Target: BrnT family toxin from Paraburkholderia

Target sequence: MTQTNIVWNEDKRLRNIRDHDVDFVDVDDTFFMDYYALTLPDNRHSEQRFVTVAMNGVGAILFVCYAYEENGDIALISARRADASERTQYEAQR

Starting minibinder sequence: PPLPMTPEEFEVAERAARAFREAGNPVRGEEKLPDGRPAVIVPHTAQLSEALARANAVVRGLGYRIHAEMRRDEQGRSFVAALLVRDDEQ

Backbone model:
């Protein structure tokens, strides 16, 4: 049983809804399995972070910031809808 | 075999489970994971977002917070282990 889990602090999920109108429960397995995802390291943090632009299971294109935990789980930091430039870059690959 | 819950852990888990059910999200169980963290296991439903918020508010009143783990069962269906973590107050 070596499945990567998506994890978060519930208070952070609530702040993300307030700030971005995006629910962490919508950052699902489809998002992280999207063949057309655009992923970049985020180099300016005390912990290693990543940013991924991908489509989730209901067709929303999201910009998600996350870190890997030592056990390999994906810890969500923030999620928002992709902006126009990010959406254009994602769509160009499809 | 599952690890036994302390009386405090039982109370917090029961309160969280009730909050999930009251928000319309079924509860599959309450258990202590092998790492010693008590959890409420719930399916991923349309009510999950509100149910998580309500359960978190309840356990915060008891000195806890929810750390969520979204997982898949053997049929590929999503569920959440809502882990009950003590708030650090120091």
């Amino acid at each position: 049983m070596t499945q990567t889990n998506i994890v978060w602090n519930e208070d952070k999920r609530l702040r993300n809804i307030r700030d971005h109108d995006v629910d962490f429960v919508d950052v699902d397995d489809t998002f992280f399995m999207d063949y057309y995802a655009l992923t970049l390291p985020d180099n300016r943090h005390s912990e290693q972070r990543f940013v991924t632009v991908a489509m989730n299971g209901v067709g929303a294109i999201l910009f998600v910031c996350y870190a890997y935990e030592e056990n390999g789980d994906i810890a969500l930091i923030s999620a928002r809808r992709a902006d126009a430039s990010e959406r254009t870059q994602y769509e160009a690959q499809r | 075999p599952p690890l036994p819950m302390t009386p405090e852990e039982f109370e917090v888990a029961e309160r969280a489970a009730r909050a999930f059910r009251e928000a319309g999200n079924p509860v599959r169980g309450e258990e202590k994971l092998p790492d010693g963290r008590p959890a409420v296991i719930v399916p991923h439903t349309a009510q999950l977002s509100e149910a998580l918020a309500r359960a978190n508010a309840v356990v915060r009143g008891l000195g806890y917070r929810i750390h969520a783990e979204m997982r898949r069962d053997e049929q590929g269906r999503s569920f959440v282990a809502a882990l009950l973590v003590r708030d650090d107050e120091q």

All structures and effects on binding were computed, and none was measured.

## Mutant 1: Arg65→Val

Binder Arg65, on strand 3, only grazed target Asn9. Replacing it with valine gave a large predicted gain, and this mutant became the parent sequence. Val65 lay lightly against target Asn9 and Asp11, while binder His67 traded its contacts with target Val7 and Trp8 for packing and a hydrogen bond with Asn9. The β-branched valine may have steadied the strand that paired with the target.

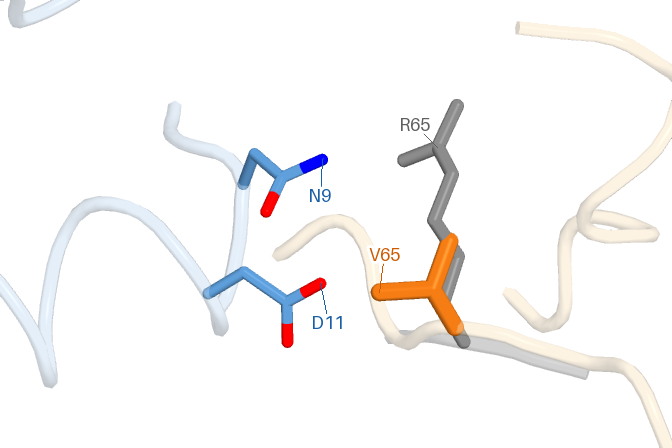
Arg65→Val, with the old side chain in gray, the new one in orange, and target Asn9 and Asp11 in blue. These views use one predicted model apiece and draw its polar contacts as dashes; the text follows the consensus of the predictions, so the two can differ.

## Mutant 2: Glu69→Ser

Glu69, on binder strand 3, rested against target Val7 and near the like charge of target Asp73. Predicted affinity rose with serine, which was carried forward. Ser69 only brushed target Asn5, Ile6 and Val7, and binder Met70 shifted its packing from target Val25 to Ile6. Relief of charge repulsion was a likely cause.

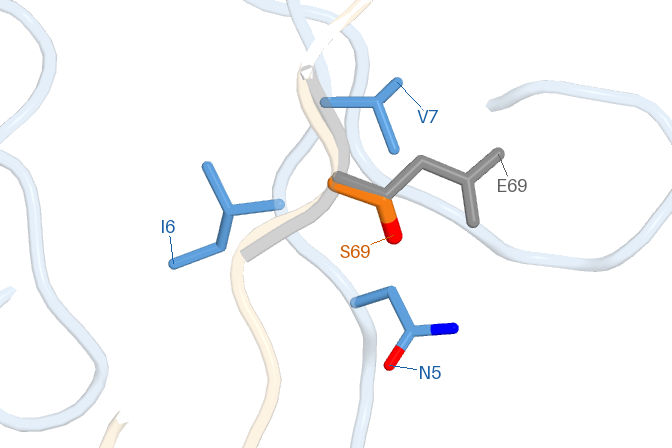
Glu69→Ser beside target Asn5, Ile6 and Val7.

## Mutant 3: Ser49→Trp + Leu52→Lys

On binder helix 2, Ser49 hydrogen-bonded to target Arg13 and Asp23, and Leu52 leaned on that arginine. The pair was predicted to be very damaging and was dropped. No reliable binding pose emerged. Tryptophan may have crowded a polar site, and lysine may have repelled Arg13.

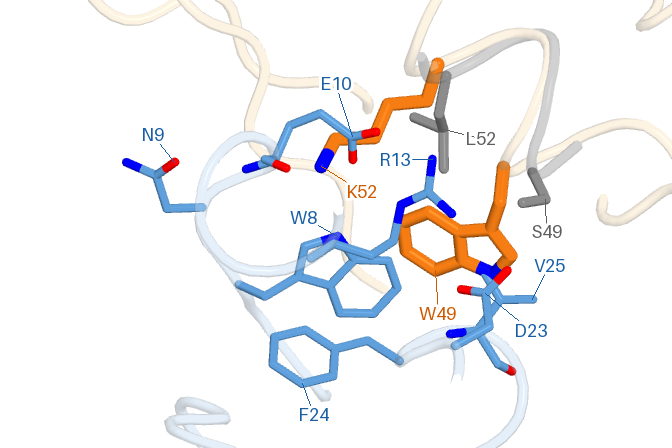
Ser49→Trp + Leu52→Lys laid onto the parent's pose, near target Glu10, Arg13 and Asp23.

## Mutant 4: Phe10→Arg

Binder Phe10, on helix 1, had no lasting contact with the target. Computed binding was about the same with arginine, and the parent sequence stayed. The new side chain made no steady contact either, probably because it lay away from the interface.

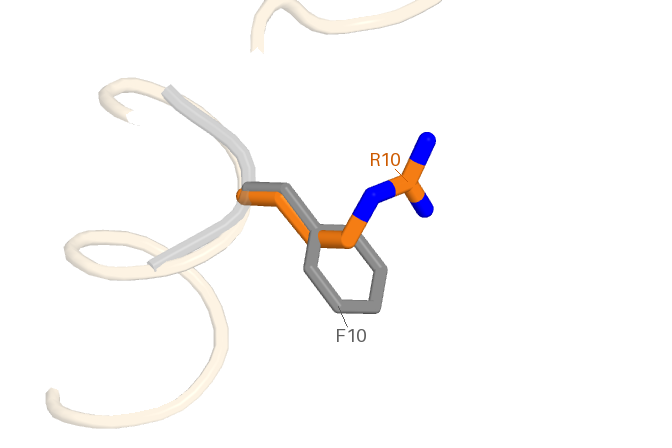
Phe10→Arg, with no target residue close enough to draw.

## Mutant 5: Leu52→Gln + Ser69→Gln

Binder Leu52 touched target Arg13, while binder Ser69 skimmed target Asn5 through Val7. Computed binding went down with the two glutamines, and neither was kept. Gln52 hydrogen-bonded to target Glu10, Gln69 met target Val7, and binder Met70 lost target Ile6. Losing leucine's packing against Arg13 may have mattered, but the mutations were not separated.

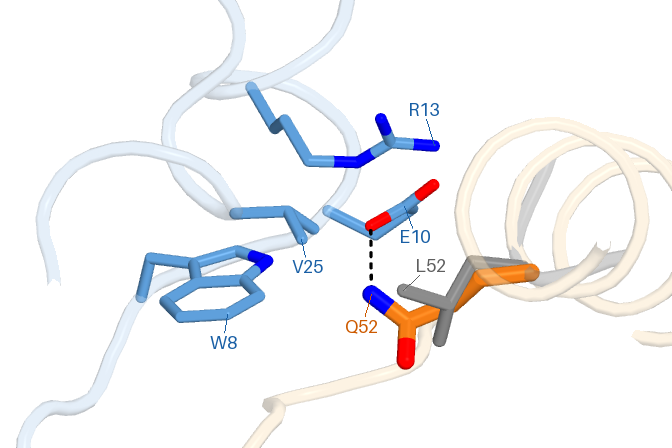
Leu52→Gln among target Trp8, Glu10, Arg13 and Val25.

## Mutant 6: Arg60→Lys

Arg60, on binder helix 2, formed a salt bridge with target Asp11. Lysine was predicted to be tolerated, without a gain, so the parent sequence stood. Lys60 kept the bridge and packed against Asp11, suggesting that either positive side chain could serve.

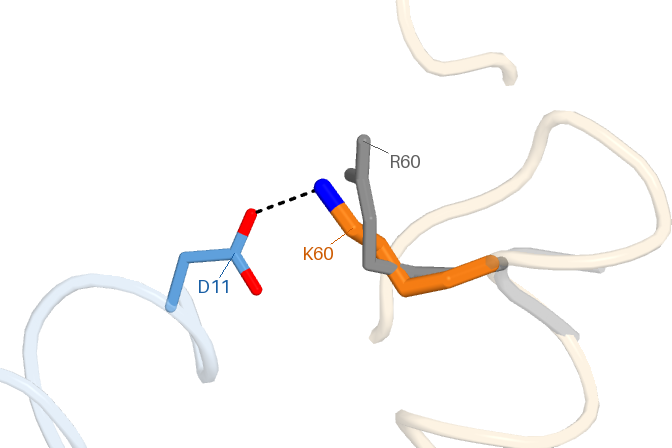
Arg60→Lys beside target Asp11.

## Mutant 7: Leu52→Lys

Binder Leu52, which lay against target Arg13, was changed to lysine on its own. Predicted affinity fell steeply, and leucine was retained. The binder could not be placed with confidence, plausibly because a positive charge had replaced a nonpolar contact beside the arginine. This mutation alone could have accounted for the predicted loss in mutant 3.

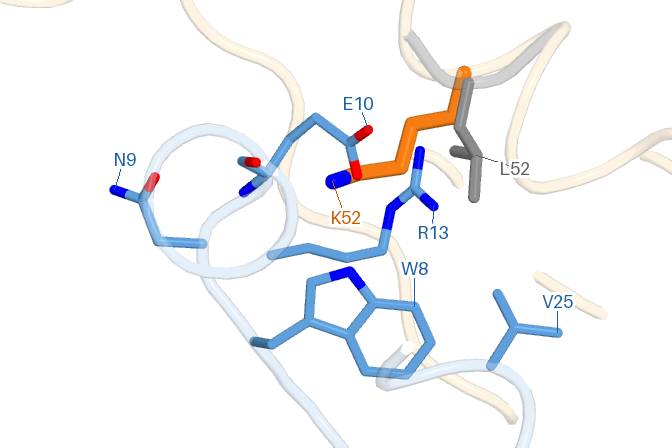
Leu52→Lys laid onto the parent's pose, near target Trp8, Glu10 and Arg13.

## Mutant 8: Ser78→Leu + Leu83→Arg

Neither Ser78 nor Leu83, both on binder strand 4, touched the target consistently. The predicted effect was positive, and both mutations joined the parent sequence. Leu78 just reached target Asp28 and Asp29, and Arg83 grazed target Val7. Binder His44 gained a hydrogen bond to the backbone of target Val25, binder Ser69 gained one to target Asn5, and binder Met70 regained Val25. The benefit may have come through these neighbors, and neither mutation could be credited alone.

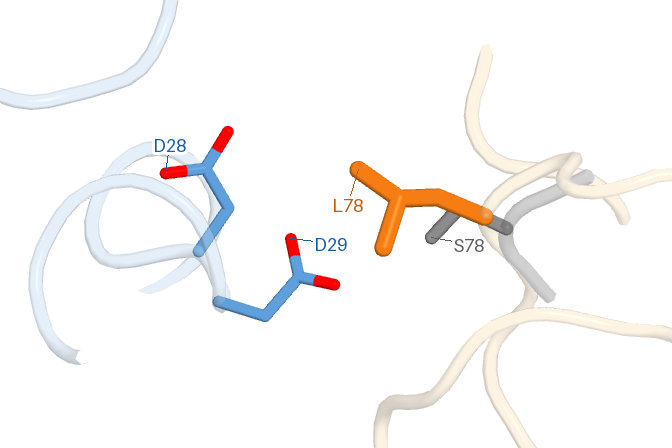
Ser78→Leu beside target Asp28 and Asp29.

## Mutant 9: Ile66→Met + Ala68→Ser

On binder strand 3, Ile66 and Ala68 made backbone hydrogen bonds and packing contacts with target Glu10 and Trp8, respectively. Predicted affinity held roughly level, and the pair was not adopted. Ser68 still touched Trp8, but Met66 no longer packed against Glu10, and binder Asn56 lost its hydrogen bond to target Asp11. The backbone pairing survived at both positions, which probably explained the tolerance.

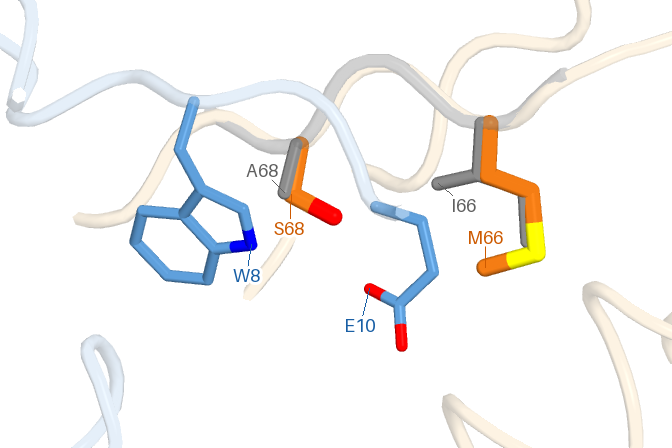
Ile66→Met + Ala68→Ser beside target Trp8 and Glu10.

## Mutant 10: Met70→Ile + Leu78→Ser

Met70, on binder strand 3, paired its backbone with target Ile6 and nestled among Ile6, Trp8, Val25 and Asp28. Binder Leu78 brushed target Asp28 and Asp29. The double mutant showed a large predicted loss and was discarded. Ile70 kept the backbone bond but packed only against Trp8, Ser78 made no steady contact, and the hydrogen bonds from binder His44 and Ser69 disappeared. The shorter, branched isoleucine probably filled the site poorly, though reverting position 78 may have contributed.

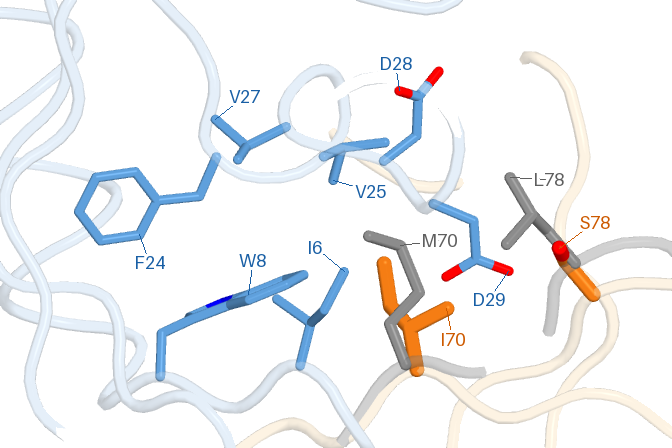
Met70→Ile + Leu78→Ser among target Ile6, Trp8, Val25, Asp28 and Asp29.

## Mutant 11: Met70→Tyr

Binder Met70 was next changed alone, in its site among target Ile6, Trp8, Val25 and Asp28. Computed binding went down sharply with tyrosine, so methionine stayed. Tyr70 kept all those partners except Asp28 and hydrogen-bonded to the Val25 backbone, while binder His44 lost its bond there and binder Ser69 lost its bond to target Asn5. A rigid ring may have fitted less well than flexible methionine, although the contacts did not fully explain so large an effect.

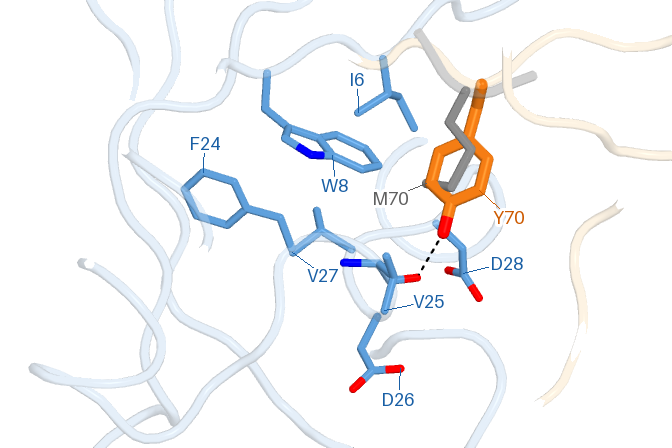
Met70→Tyr among target Ile6, Trp8, Val25 and Asp28.

## Mutant 12: Arg72→Leu

Arg72, on binder strand 3, lay against target Asp29 and formed a salt bridge with it. The predicted effect of leucine was neutral, leaving the parent sequence unchanged. Leu72 still touched Asp29, while binder Met70 lost target Asp28. The salt bridge apparently added little.

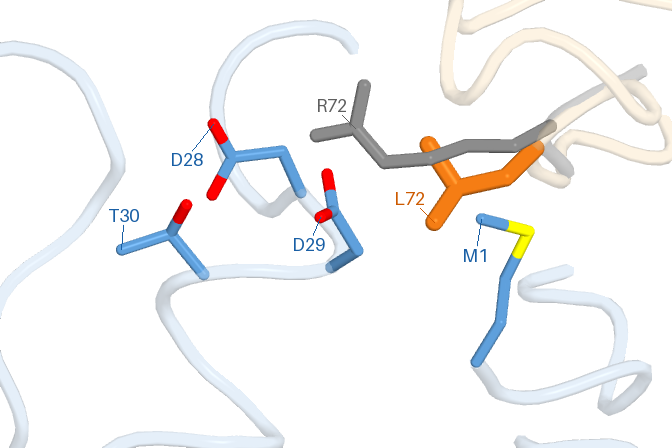
Arg72→Leu near target Asp28, Asp29 and Thr30.

## Mutant 13: Arg60→Ser

Binder Arg60, the salt-bridge partner of target Asp11, was shortened to serine. Computed binding hardly moved, and arginine was kept. Ser60 had no steady target contact, and binder Asn56 lost its hydrogen bond to Asp11. This bridge also seemed dispensable, perhaps because water competes well for exposed charges.

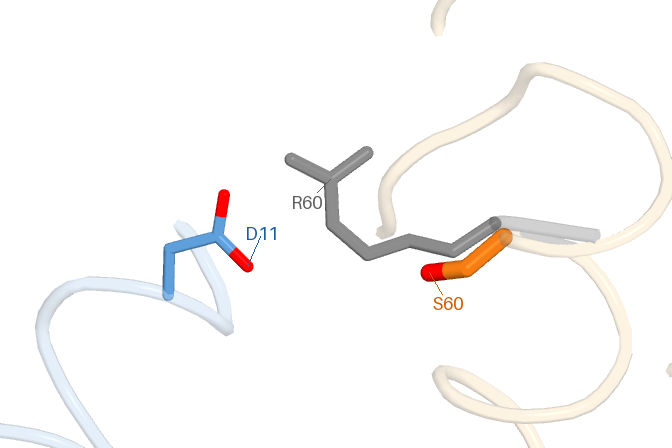
Arg60→Ser near target Asp11.

## Mutant 14: Val65→Leu + Arg83→Trp

Binder Val65 lightly touched target Asn9 and Asp11, and binder Arg83 skimmed target Val7. The pair was predicted to be tolerated but brought no advantage and was not carried forward. Leu65 packed against target Asn9, Glu10 and Asp11, whereas Trp83 had no lasting contact. Either both positions allowed some variety or opposing effects cancelled.

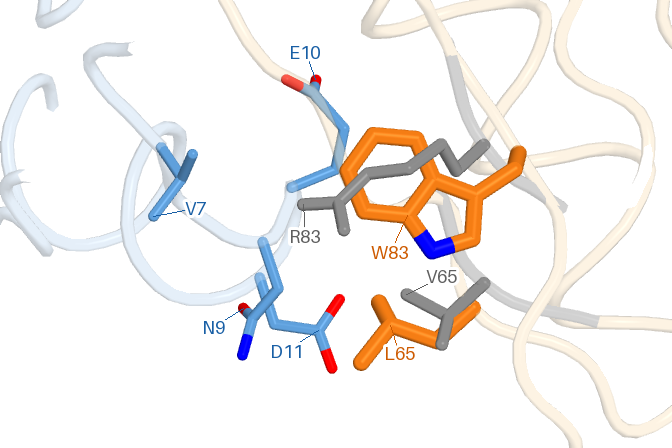
Val65→Leu + Arg83→Trp with target Val7, Asn9, Glu10 and Asp11.

## Mutant 15: Leu52→Val + Arg72→Met

Binder Leu52 rested on target Arg13, and binder Arg72 bridged to target Asp29. The predicted effect was strongly negative, and the parent sequence stood. Val52 touched target Glu10 instead of Arg13, and Met72 met Asp29 without a salt bridge. Since leucine had been tolerated at 72, the shorter reach of Val52 was the likelier cause, though it was not tested alone.

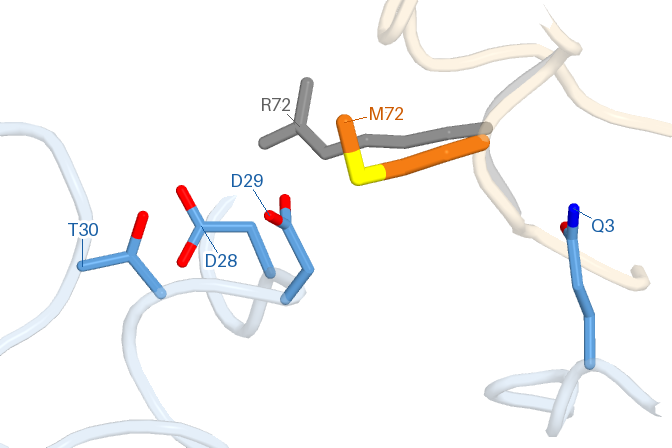
Arg72→Met near target Gln3, Asp28, Asp29 and Thr30.

## Mutant 16: Ala68→Glu

Binder Ala68 sat against target Trp8, and their backbones were hydrogen-bonded. Glutamate was predicted to be severely damaging and was not kept. The complex had no dependable pose. A long, charged side chain probably could not fit beside the tryptophan without disturbing the strand pairing.

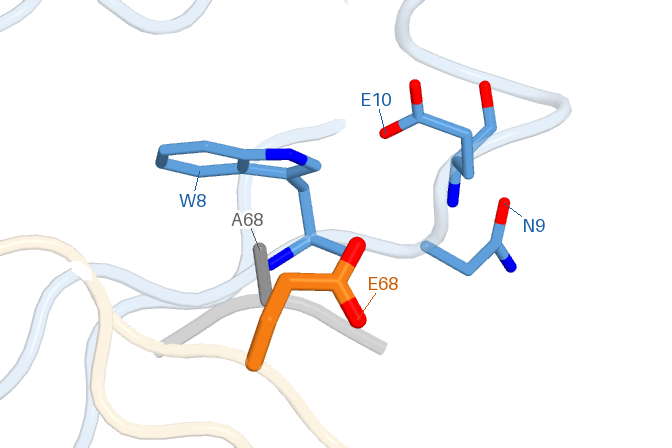
Ala68→Glu laid onto the parent's pose, beside target Trp8, Asn9 and Glu10.

## Mutant 17: Ala68→Met + Arg71→Leu

On binder strand 3, Ala68 faced target Trp8, and Arg71 hydrogen-bonded to target Gln3 and Asn5. Predicted affinity fell far below that of the parent sequence, which was retained. Again, no trustworthy pose was found. Crowding at 68 would fit the results with serine and glutamate, but losing the Arg71 bonds may also have counted.

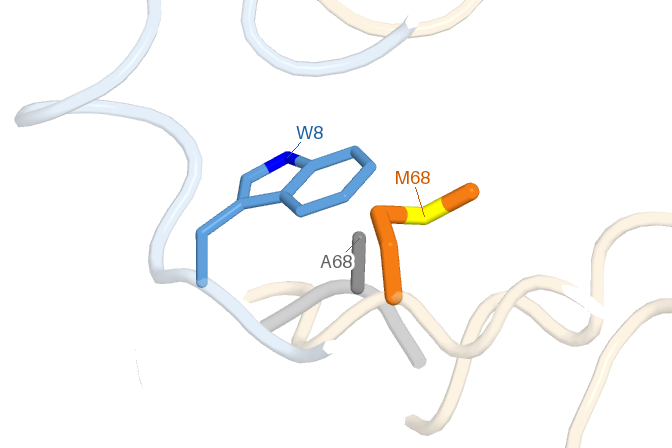
Ala68→Met laid onto the parent's pose, beside target Trp8.

## Best sequence and what the predictions favored

Mutant 8 was the best design overall, carrying Arg65→Val + Glu69→Ser + Ser78→Leu + Leu83→Arg. Its computed binding was far better than that of the starting sequence, and its interface was predicted with confidence.

Best sequence: PPLPMTPEEFEVAERAARAFREAGNPVRGEEKLPDGRPAVIVPHTAQLSEALARANAVVRGLGYVIHASMRRDEQGRLFVAARLVRDDEQ

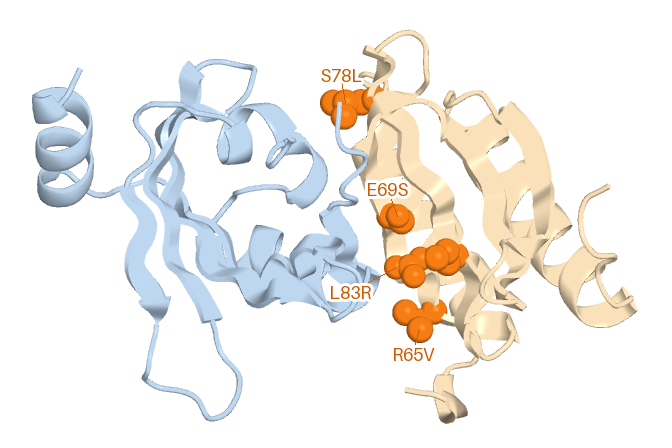
The whole final complex, with the target in pale blue, the binder in pale orange, and side chains that differ from the start as orange spheres.

The predictions favored a binder whose strand 3 paired, through the backbones of residues 66, 68 and 70, with target Glu10, Trp8 and Ile6. Along that strand they preferred a small side chain at 68, alanine or serine, and flexible methionine at 70 to reach target Ile6, Trp8 and Val25. An aliphatic residue suited position 65, and small, neutral serine suited 69. On helix 2 they favored Leu52 against target Arg13, with binder Ser49 hydrogen-bonding nearby, although that serine was never changed alone. Binder Leu78 and Arg83 helped as a pair at the edge of the interface.

The predictions argued against lysine at binder position 52, and probably glutamine or valine there too. They also disfavored arginine at 65, long or charged side chains at 68, glutamate at 69, and tyrosine or probably isoleucine at 70. The salt bridges from binder Arg60 and Arg72 could each be removed with little predicted effect, so close fit and avoiding like charges appeared to matter more than those charge pairs.